# Fitting a nanobody to a YokE-like PH domain

A protein surface that mixes oily and charged groups poses a chemical problem: a partner must cover the nonpolar atoms while compensating any polar group it strips of water. The site considered here, on a YokE-like PH domain-containing protein from Enterococcus, sets nonpolar strand residues beside glutamate-rich loops.

Target sequence: MGFILQHEELKNYLKERNLLFGSDKIVYAQLPAENYAWLSITTKSIVILQVDMFGRLVKEGELVLNAEQTAFRFMENTFASYNFIAKENEKNEEFFIFKISKRILGNKQHKRDLEDLKQLYIKK

Starting nanobody: QVQLVESGGGLVQPRGSLRLSCAASGFLFGLARMSWYRQAPGKEREMVSTISPSGSSTNYSDSVKGRFTISRDNAKNTVYLHMNSLKPEDTAVYYCNAGGKSSNPWGQGTQVTVSS

Every structure and binding effect described here comes from computation, not experiment. Residues are numbered sequentially along each chain, not by an antibody scheme. All swaps lie in the nanobody's binding loops, CDR1 to CDR3, and each variant is built from and compared with the best design so far.

## L31I and S102T

If we introduce L31I in CDR1 and S102T in CDR3, the prediction is looser binding. Both swaps add branching near the backbone, but neither this variant nor the start can be placed reliably on the target, so contacts offer no explanation.

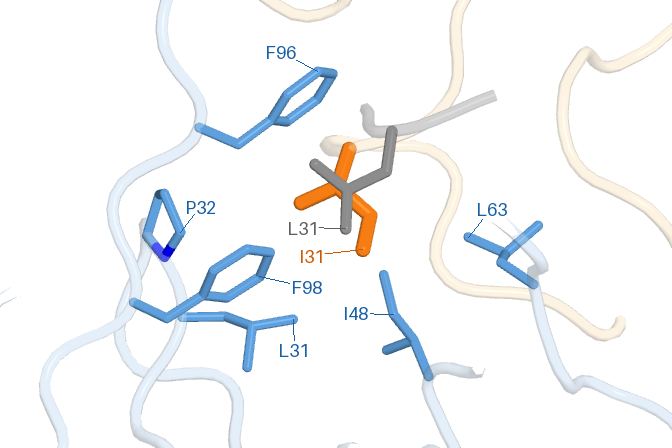
The L31I swap near target Leu31, Ile48 and Phe96, with the old side chain gray, the new one orange and target residues blue. These views use one predicted model apiece and draw its polar contacts as dashes; only those that persist from model to model count as bonds in the text.

## R33K and S102G

Carrying R33K in CDR1 and S102G in CDR3, the modelled complex appears less stable than the start. Lysine keeps the positive charge and glycine frees the backbone, but the binding geometry remains too uncertain to interpret.

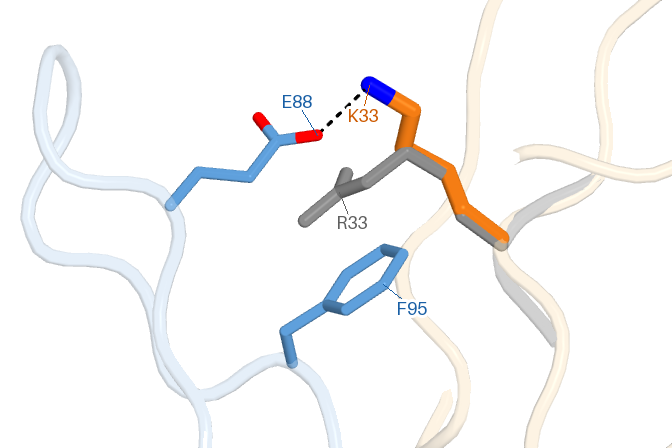
R33K near target Glu88 and Phe95, with the old binder laid onto the new pose.

## L31Y and G99S

With L31Y in CDR1 and G99S in CDR3 applied, predicted binding is enhanced. A defined pose emerges, in which binder Tyr31 rests against target Leu31, Ile48, Phe96 and Phe98, while Ser99 only grazes target Leu63. A broad aromatic ring plausibly suits this nonpolar patch, although neither swap is tested alone. Both are carried forward.

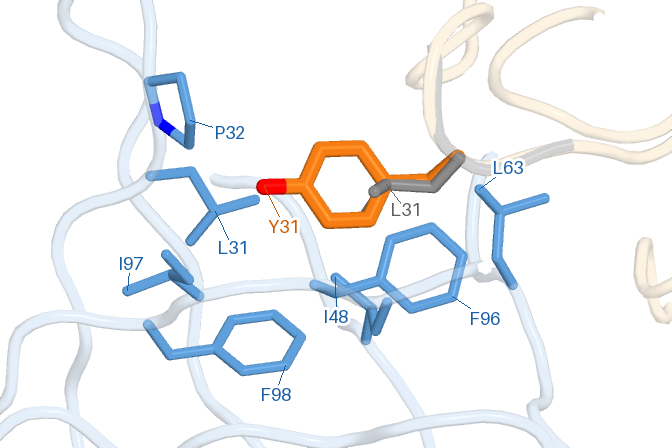
L31Y among target Leu31, Ile48, Phe96 and Phe98.

## G100K and S103D

Computed affinity following G100K and S103D in CDR3 turns out about unchanged. Binder Gly100 had a backbone hydrogen bond with target Val64; lysine instead bonds to the backbone of target Glu60 and Glu62 and lies against Leu63. Binder residue 103 trades contact with target Glu60 for a salt bridge to Arg17, while binder Ser102 loses target Glu62. Gains and losses may cancel, and neither swap is kept.

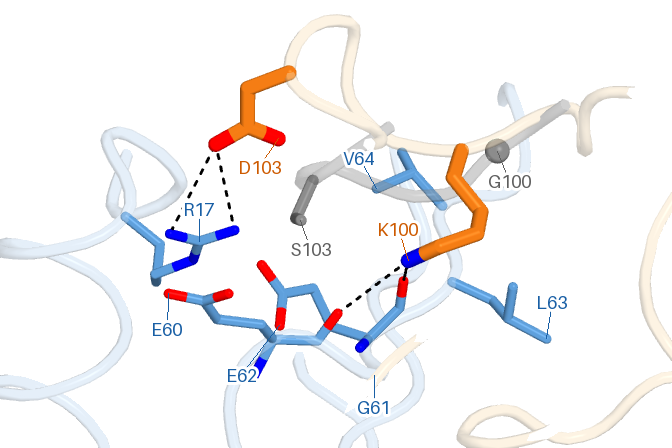
G100K and S103D beside target Arg17, Glu60, Glu62 and Val64.

## K101L and S102H

If we introduce K101L and S102H in CDR3, we can expect much tighter binding. Where binder Lys101 only brushed the surface, leucine settles against target Gly61 and Leu63. Binder Ser102 had hydrogen bonds to target Arg17 and Glu62; histidine bonds to the backbone of each and adds packing against Arg17 and Leu19. The gain probably reflects added nonpolar contact with hydrogen bonding preserved. Both swaps are kept.

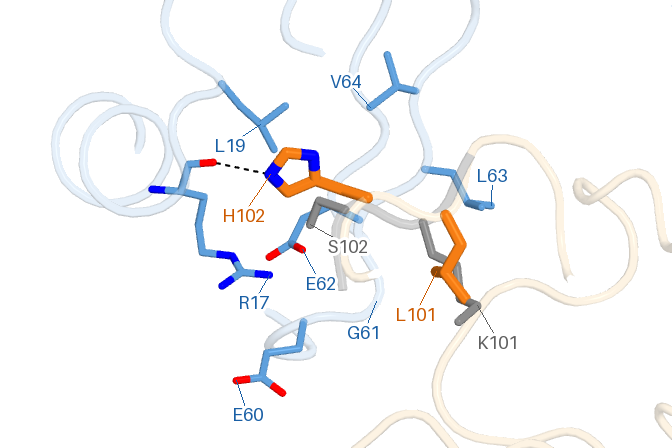
K101L and S102H beside target Arg17, Leu19, Glu62 and Leu63.

## F27N and L28H

Carrying F27N and L28H in CDR1, the modelled complex appears far less stable than the best design so far. Binder Phe27 lay against target Gly61, which asparagine scarcely reaches. Binder residue 28 exchanges packing against target Asn35 and Gln50 for a backbone hydrogen bond to Gln50. The pose shifts and Tyr31 loses target Ile48 and Phe98, suggesting that these polar swaps unseat the loop.

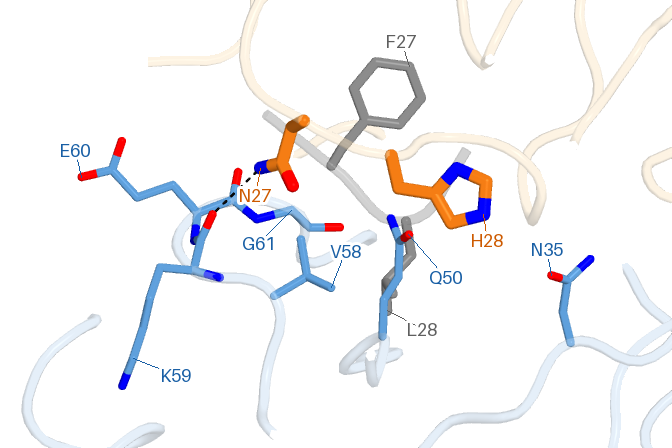
F27N and L28H near target Asn35, Gln50 and Gly61, with the old binder laid onto the new pose.

## Y31N and P53G

With Y31N in CDR1 and P53G in CDR2 applied, predicted binding is roughly maintained. Asn31 retains only target Phe96 from the tyrosine's patch, and Gly53 loses proline's contact with that residue. However, the backbones of binder Gly53 and Ser54 now bond to target Glu94, which may offset the lost packing. The swaps are not adopted.

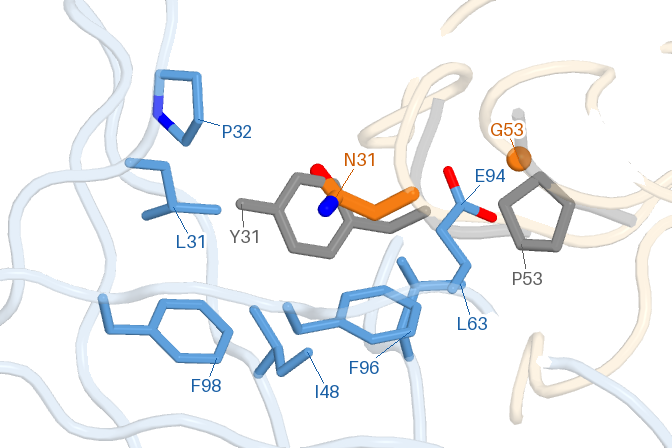
Y31N and P53G near target Ile48, Glu94, Phe96 and Phe98.

## L28T and G30S

Computed affinity following L28T and G30S in CDR1 turns out higher. Binder Leu28 leaned on the polar target residues Asn35 and Gln50; threonine bonds to Gln50 through both hydroxyl and backbone and touches target Leu31, plausibly a better chemical match. Ser30 makes no lasting contact. Nearby, binder Tyr31 gains target Pro32 and a bond to the Ile97 backbone, and binder Ala32 meets target Leu63. Both swaps are kept.

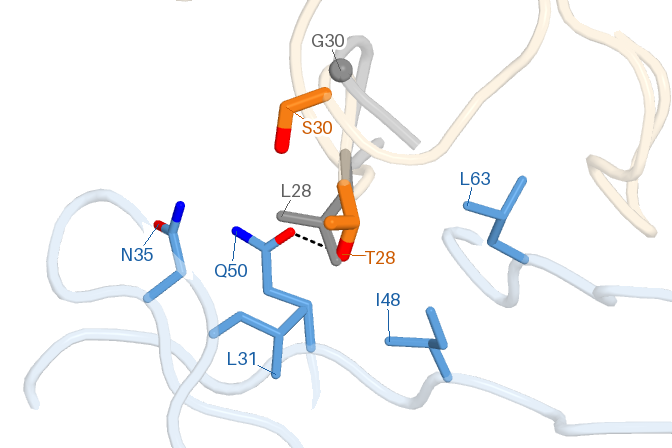
L28T and G30S near target Leu31, Asn35 and Gln50.

## P53I and S54G

If we introduce P53I and S54G in CDR2, the prediction is tighter binding. Isoleucine keeps proline's contacts with target Glu94 and Phe96 and adds Glu88. The hydroxyl bond of binder Ser54 is lost, but the backbone from Ile53 through Ser56 now bonds to target Glu94. Replacing proline frees a backbone NH, and glycine may help the loop curl around the carboxylate. Both swaps are carried forward.

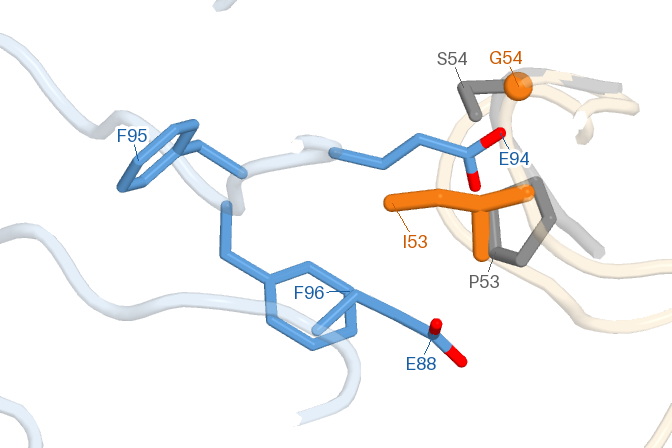
P53I and S54G beside target Glu88, Glu94 and Phe96.

## R33T and I53N

Carrying R33T in CDR1 and I53N in CDR2, the modelled complex appears far less stable. Binder Arg33 formed a salt bridge with target Glu88, whereas threonine finds no steady partner. Asn53 keeps target Phe96 but loses Glu88 and Glu94. A weakened hold on these glutamates is the likely cost.

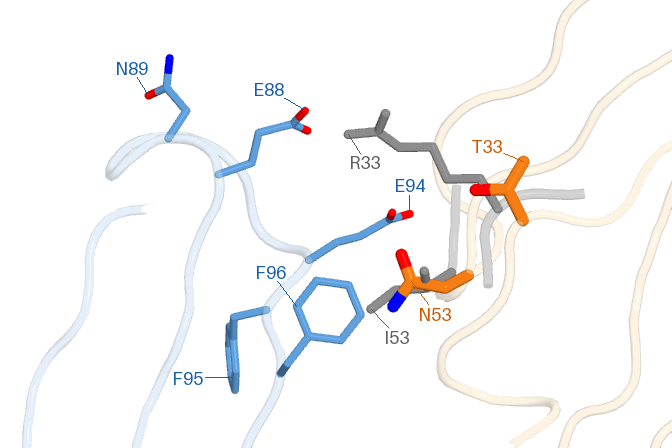
R33T and I53N near target Glu88, Glu94 and Phe96.

## G54E and S57R

With G54E and S57R applied in CDR2, predicted binding is sharply reduced. Arg57, replacing a marginally engaged serine, bonds to the backbone of target Lys91. Binder residue 54 keeps its backbone bond to target Glu94, but Gly55 and Ser56 lose theirs. The new glutamate may repel Glu94 or reshape the turn around it.

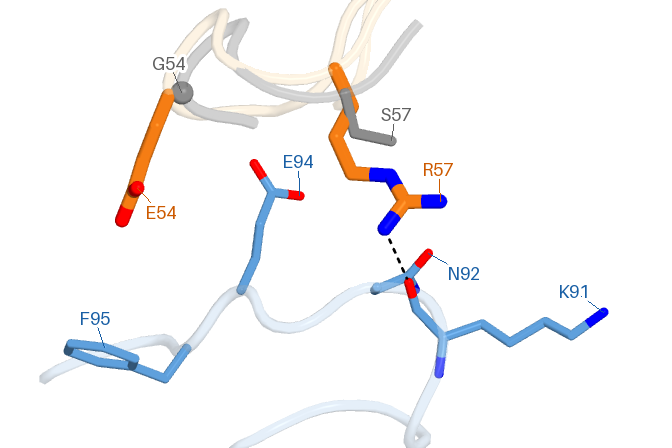
G54E and S57R near target Lys91, Asn92 and Glu94.

## A32L and S99D

Computed affinity following A32L in CDR1 and S99D in CDR3 turns out lower. As before, binder residue 32 rests on target Leu63 and residue 99 skims it. Binder Phe27 gains contacts, including target Ile48, which Tyr31 loses. These changes do not clearly explain the decline.

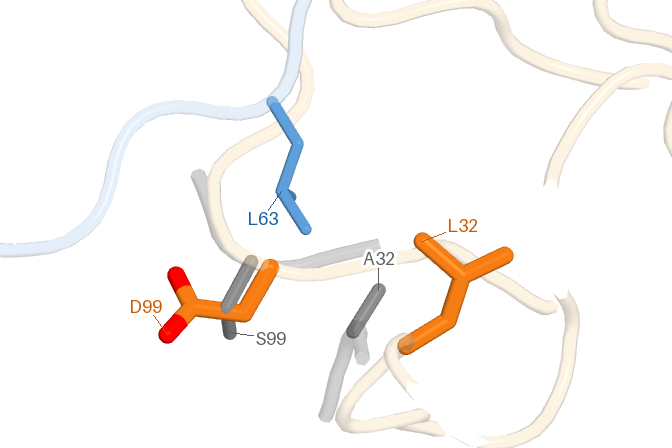
A32L and S99D beside target Leu63.

## R33M and L101V

If we introduce R33M in CDR1 and L101V in CDR3, we can expect much looser binding. The nanobody adopts a different pose. Methionine cannot form arginine's salt bridge with target Glu88 and lies on Gln50, Leu63 and Phe96, while binder residue 101 moves from target Leu63 to Asn35. The original pair may help fix the orientation.

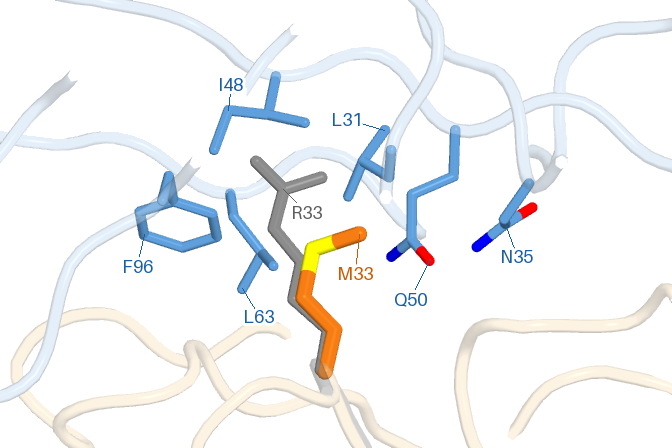
R33M near target Gln50, Leu63 and Phe96, with the old binder laid onto the new pose.

## T28L and I53P

Carrying T28L in CDR1 and I53P in CDR2, the modelled complex appears less stable than the best design so far. Both restored residues find packing, leucine against target Asn35 and Gln50 and proline against Glu88 and Phe96. Their positions lose backbone bonds to target Gln50 and Glu94 respectively, which may account for the decline.

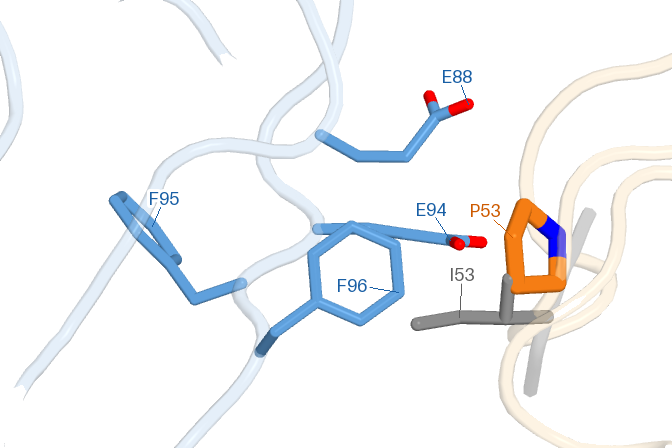
I53P beside target Glu88, Glu94 and Phe96.

## T28L and I53S

With T28L and I53S applied, predicted binding is greatly reduced. Binder Ser53 hydrogen-bonds to target Glu88 and Glu94 but keeps only Phe96 of isoleucine's packing partners, and Tyr31 loses target Pro32 and Ile97. The preceding variant shares T28L, so serine appears poorer here than proline. Its hydrogen bonds apparently cannot replace nonpolar bulk.

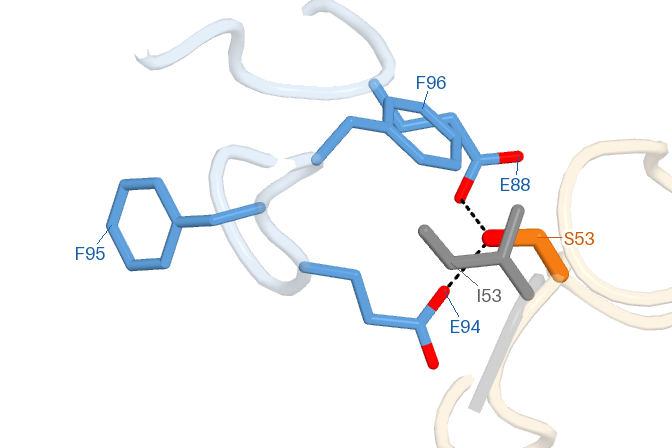
I53S beside target Glu88, Glu94 and Phe96.

## G26S and A32F

Computed affinity following G26S and A32F in CDR1 turns out far lower. Binder Gly26 sat at the fringe of the interface and Ala32 against target Leu63. Phenylalanine may be too large for that space, but the variant cannot be placed reliably enough to tell.

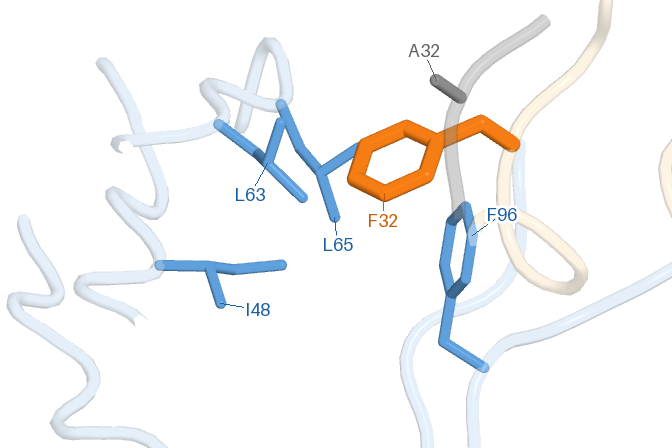
A32F near target Ile48, Leu63, Leu65 and Phe96.

## T28F and Y31I

If we introduce T28F and Y31I in CDR1, the prediction is much looser binding. Phe28 keeps the backbone bond to target Gln50 and adds contact with target Leu31 and Asn35. Ile31 touches target Ile48, Leu63 and Phe96 but gives up Leu31, Pro32, Phe98 and the Ile97 bond. Since Y31N was tolerated alongside P53G, losing the ring may be only part of the cause.

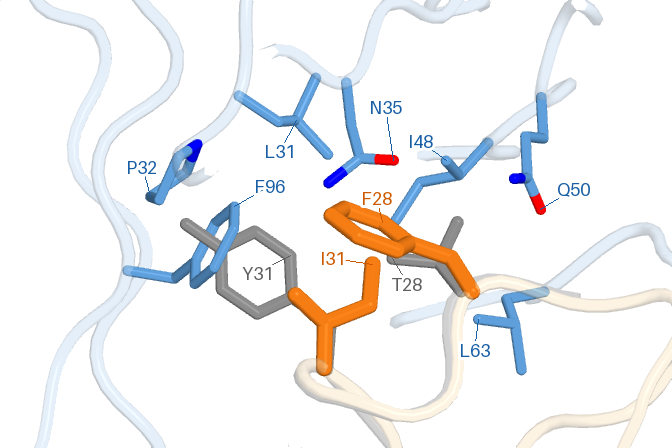
T28F and Y31I near target Leu31, Asn35, Ile48 and Phe96.

## A32G and G100N

Carrying A32G in CDR1 and G100N in CDR3, the modelled complex appears far less stable. A32G removes the methyl group that met target Leu63, and G100N might disturb the backbone pairing with target Val64. With no dependable pose, both explanations are tentative.

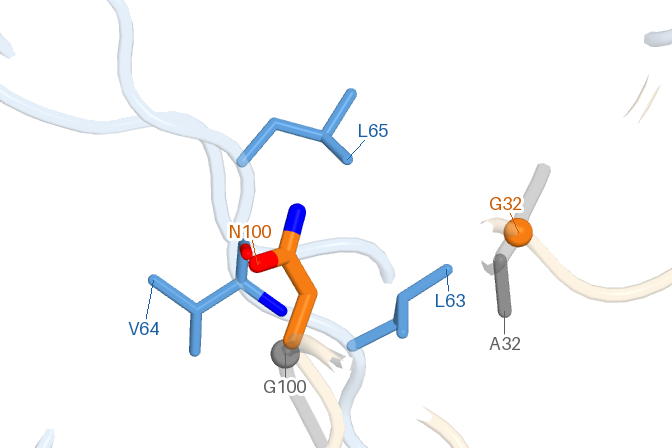
A32G and G100N near target Leu63, Val64 and Leu65, with the variant laid onto the earlier design's pose.

## The resulting design

The best design overall carries L28T, G30S, L31Y, P53I, S54G, G99S, K101L and S102H. Its interface is modelled with confidence, and it is predicted to bind far better than the start.

Final sequence: QVQLVESGGGLVQPRGSLRLSCAASGFTFSYARMSWYRQAPGKEREMVSTISIGGSSTNYSDSVKGRFTISRDNAKNTVYLHMNSLKPEDTAVYYCNASGLHSNPWGQGTQVTVSS

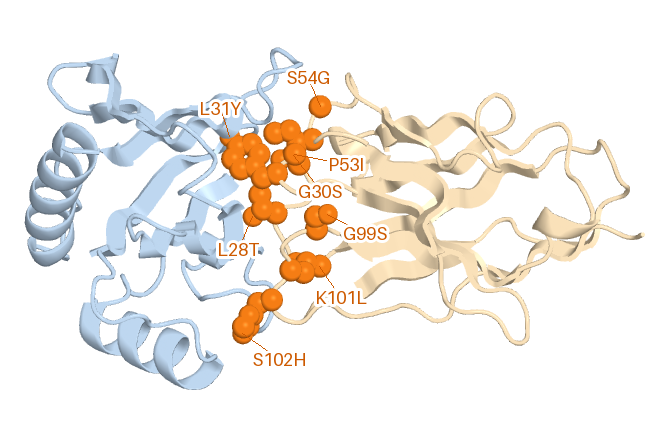
The whole final complex, with the target pale blue, the binder pale orange and side chains that differ from the start as orange spheres.

## What this target wants from a binder

Because the swaps come in pairs, preferences at single positions are mostly inferences. In CDR1, the predictions favor Phe27 against target Gly61, a small polar residue at 28 beside target Gln50, and Tyr31 on the nonpolar patch around target Phe96, although asparagine is tolerated there together with P53G. They also favor a compact Ala32 on target Leu63 and Arg33 paired with target Glu88.

In CDR2, they favor nonpolar Ile53 followed by Gly54, in a turn that offers its backbone to target Glu94. In CDR3, they favor Leu101 on target Leu63, with Gly100, His102 and Ser103 bonding to the target backbone at Val64, Glu62 and Glu60.

The predictions argue against replacing binder Arg33, enlarging or shrinking Ala32, making Phe27 polar, putting serine or asparagine at 53, or placing an acid at 54 beside target Glu94.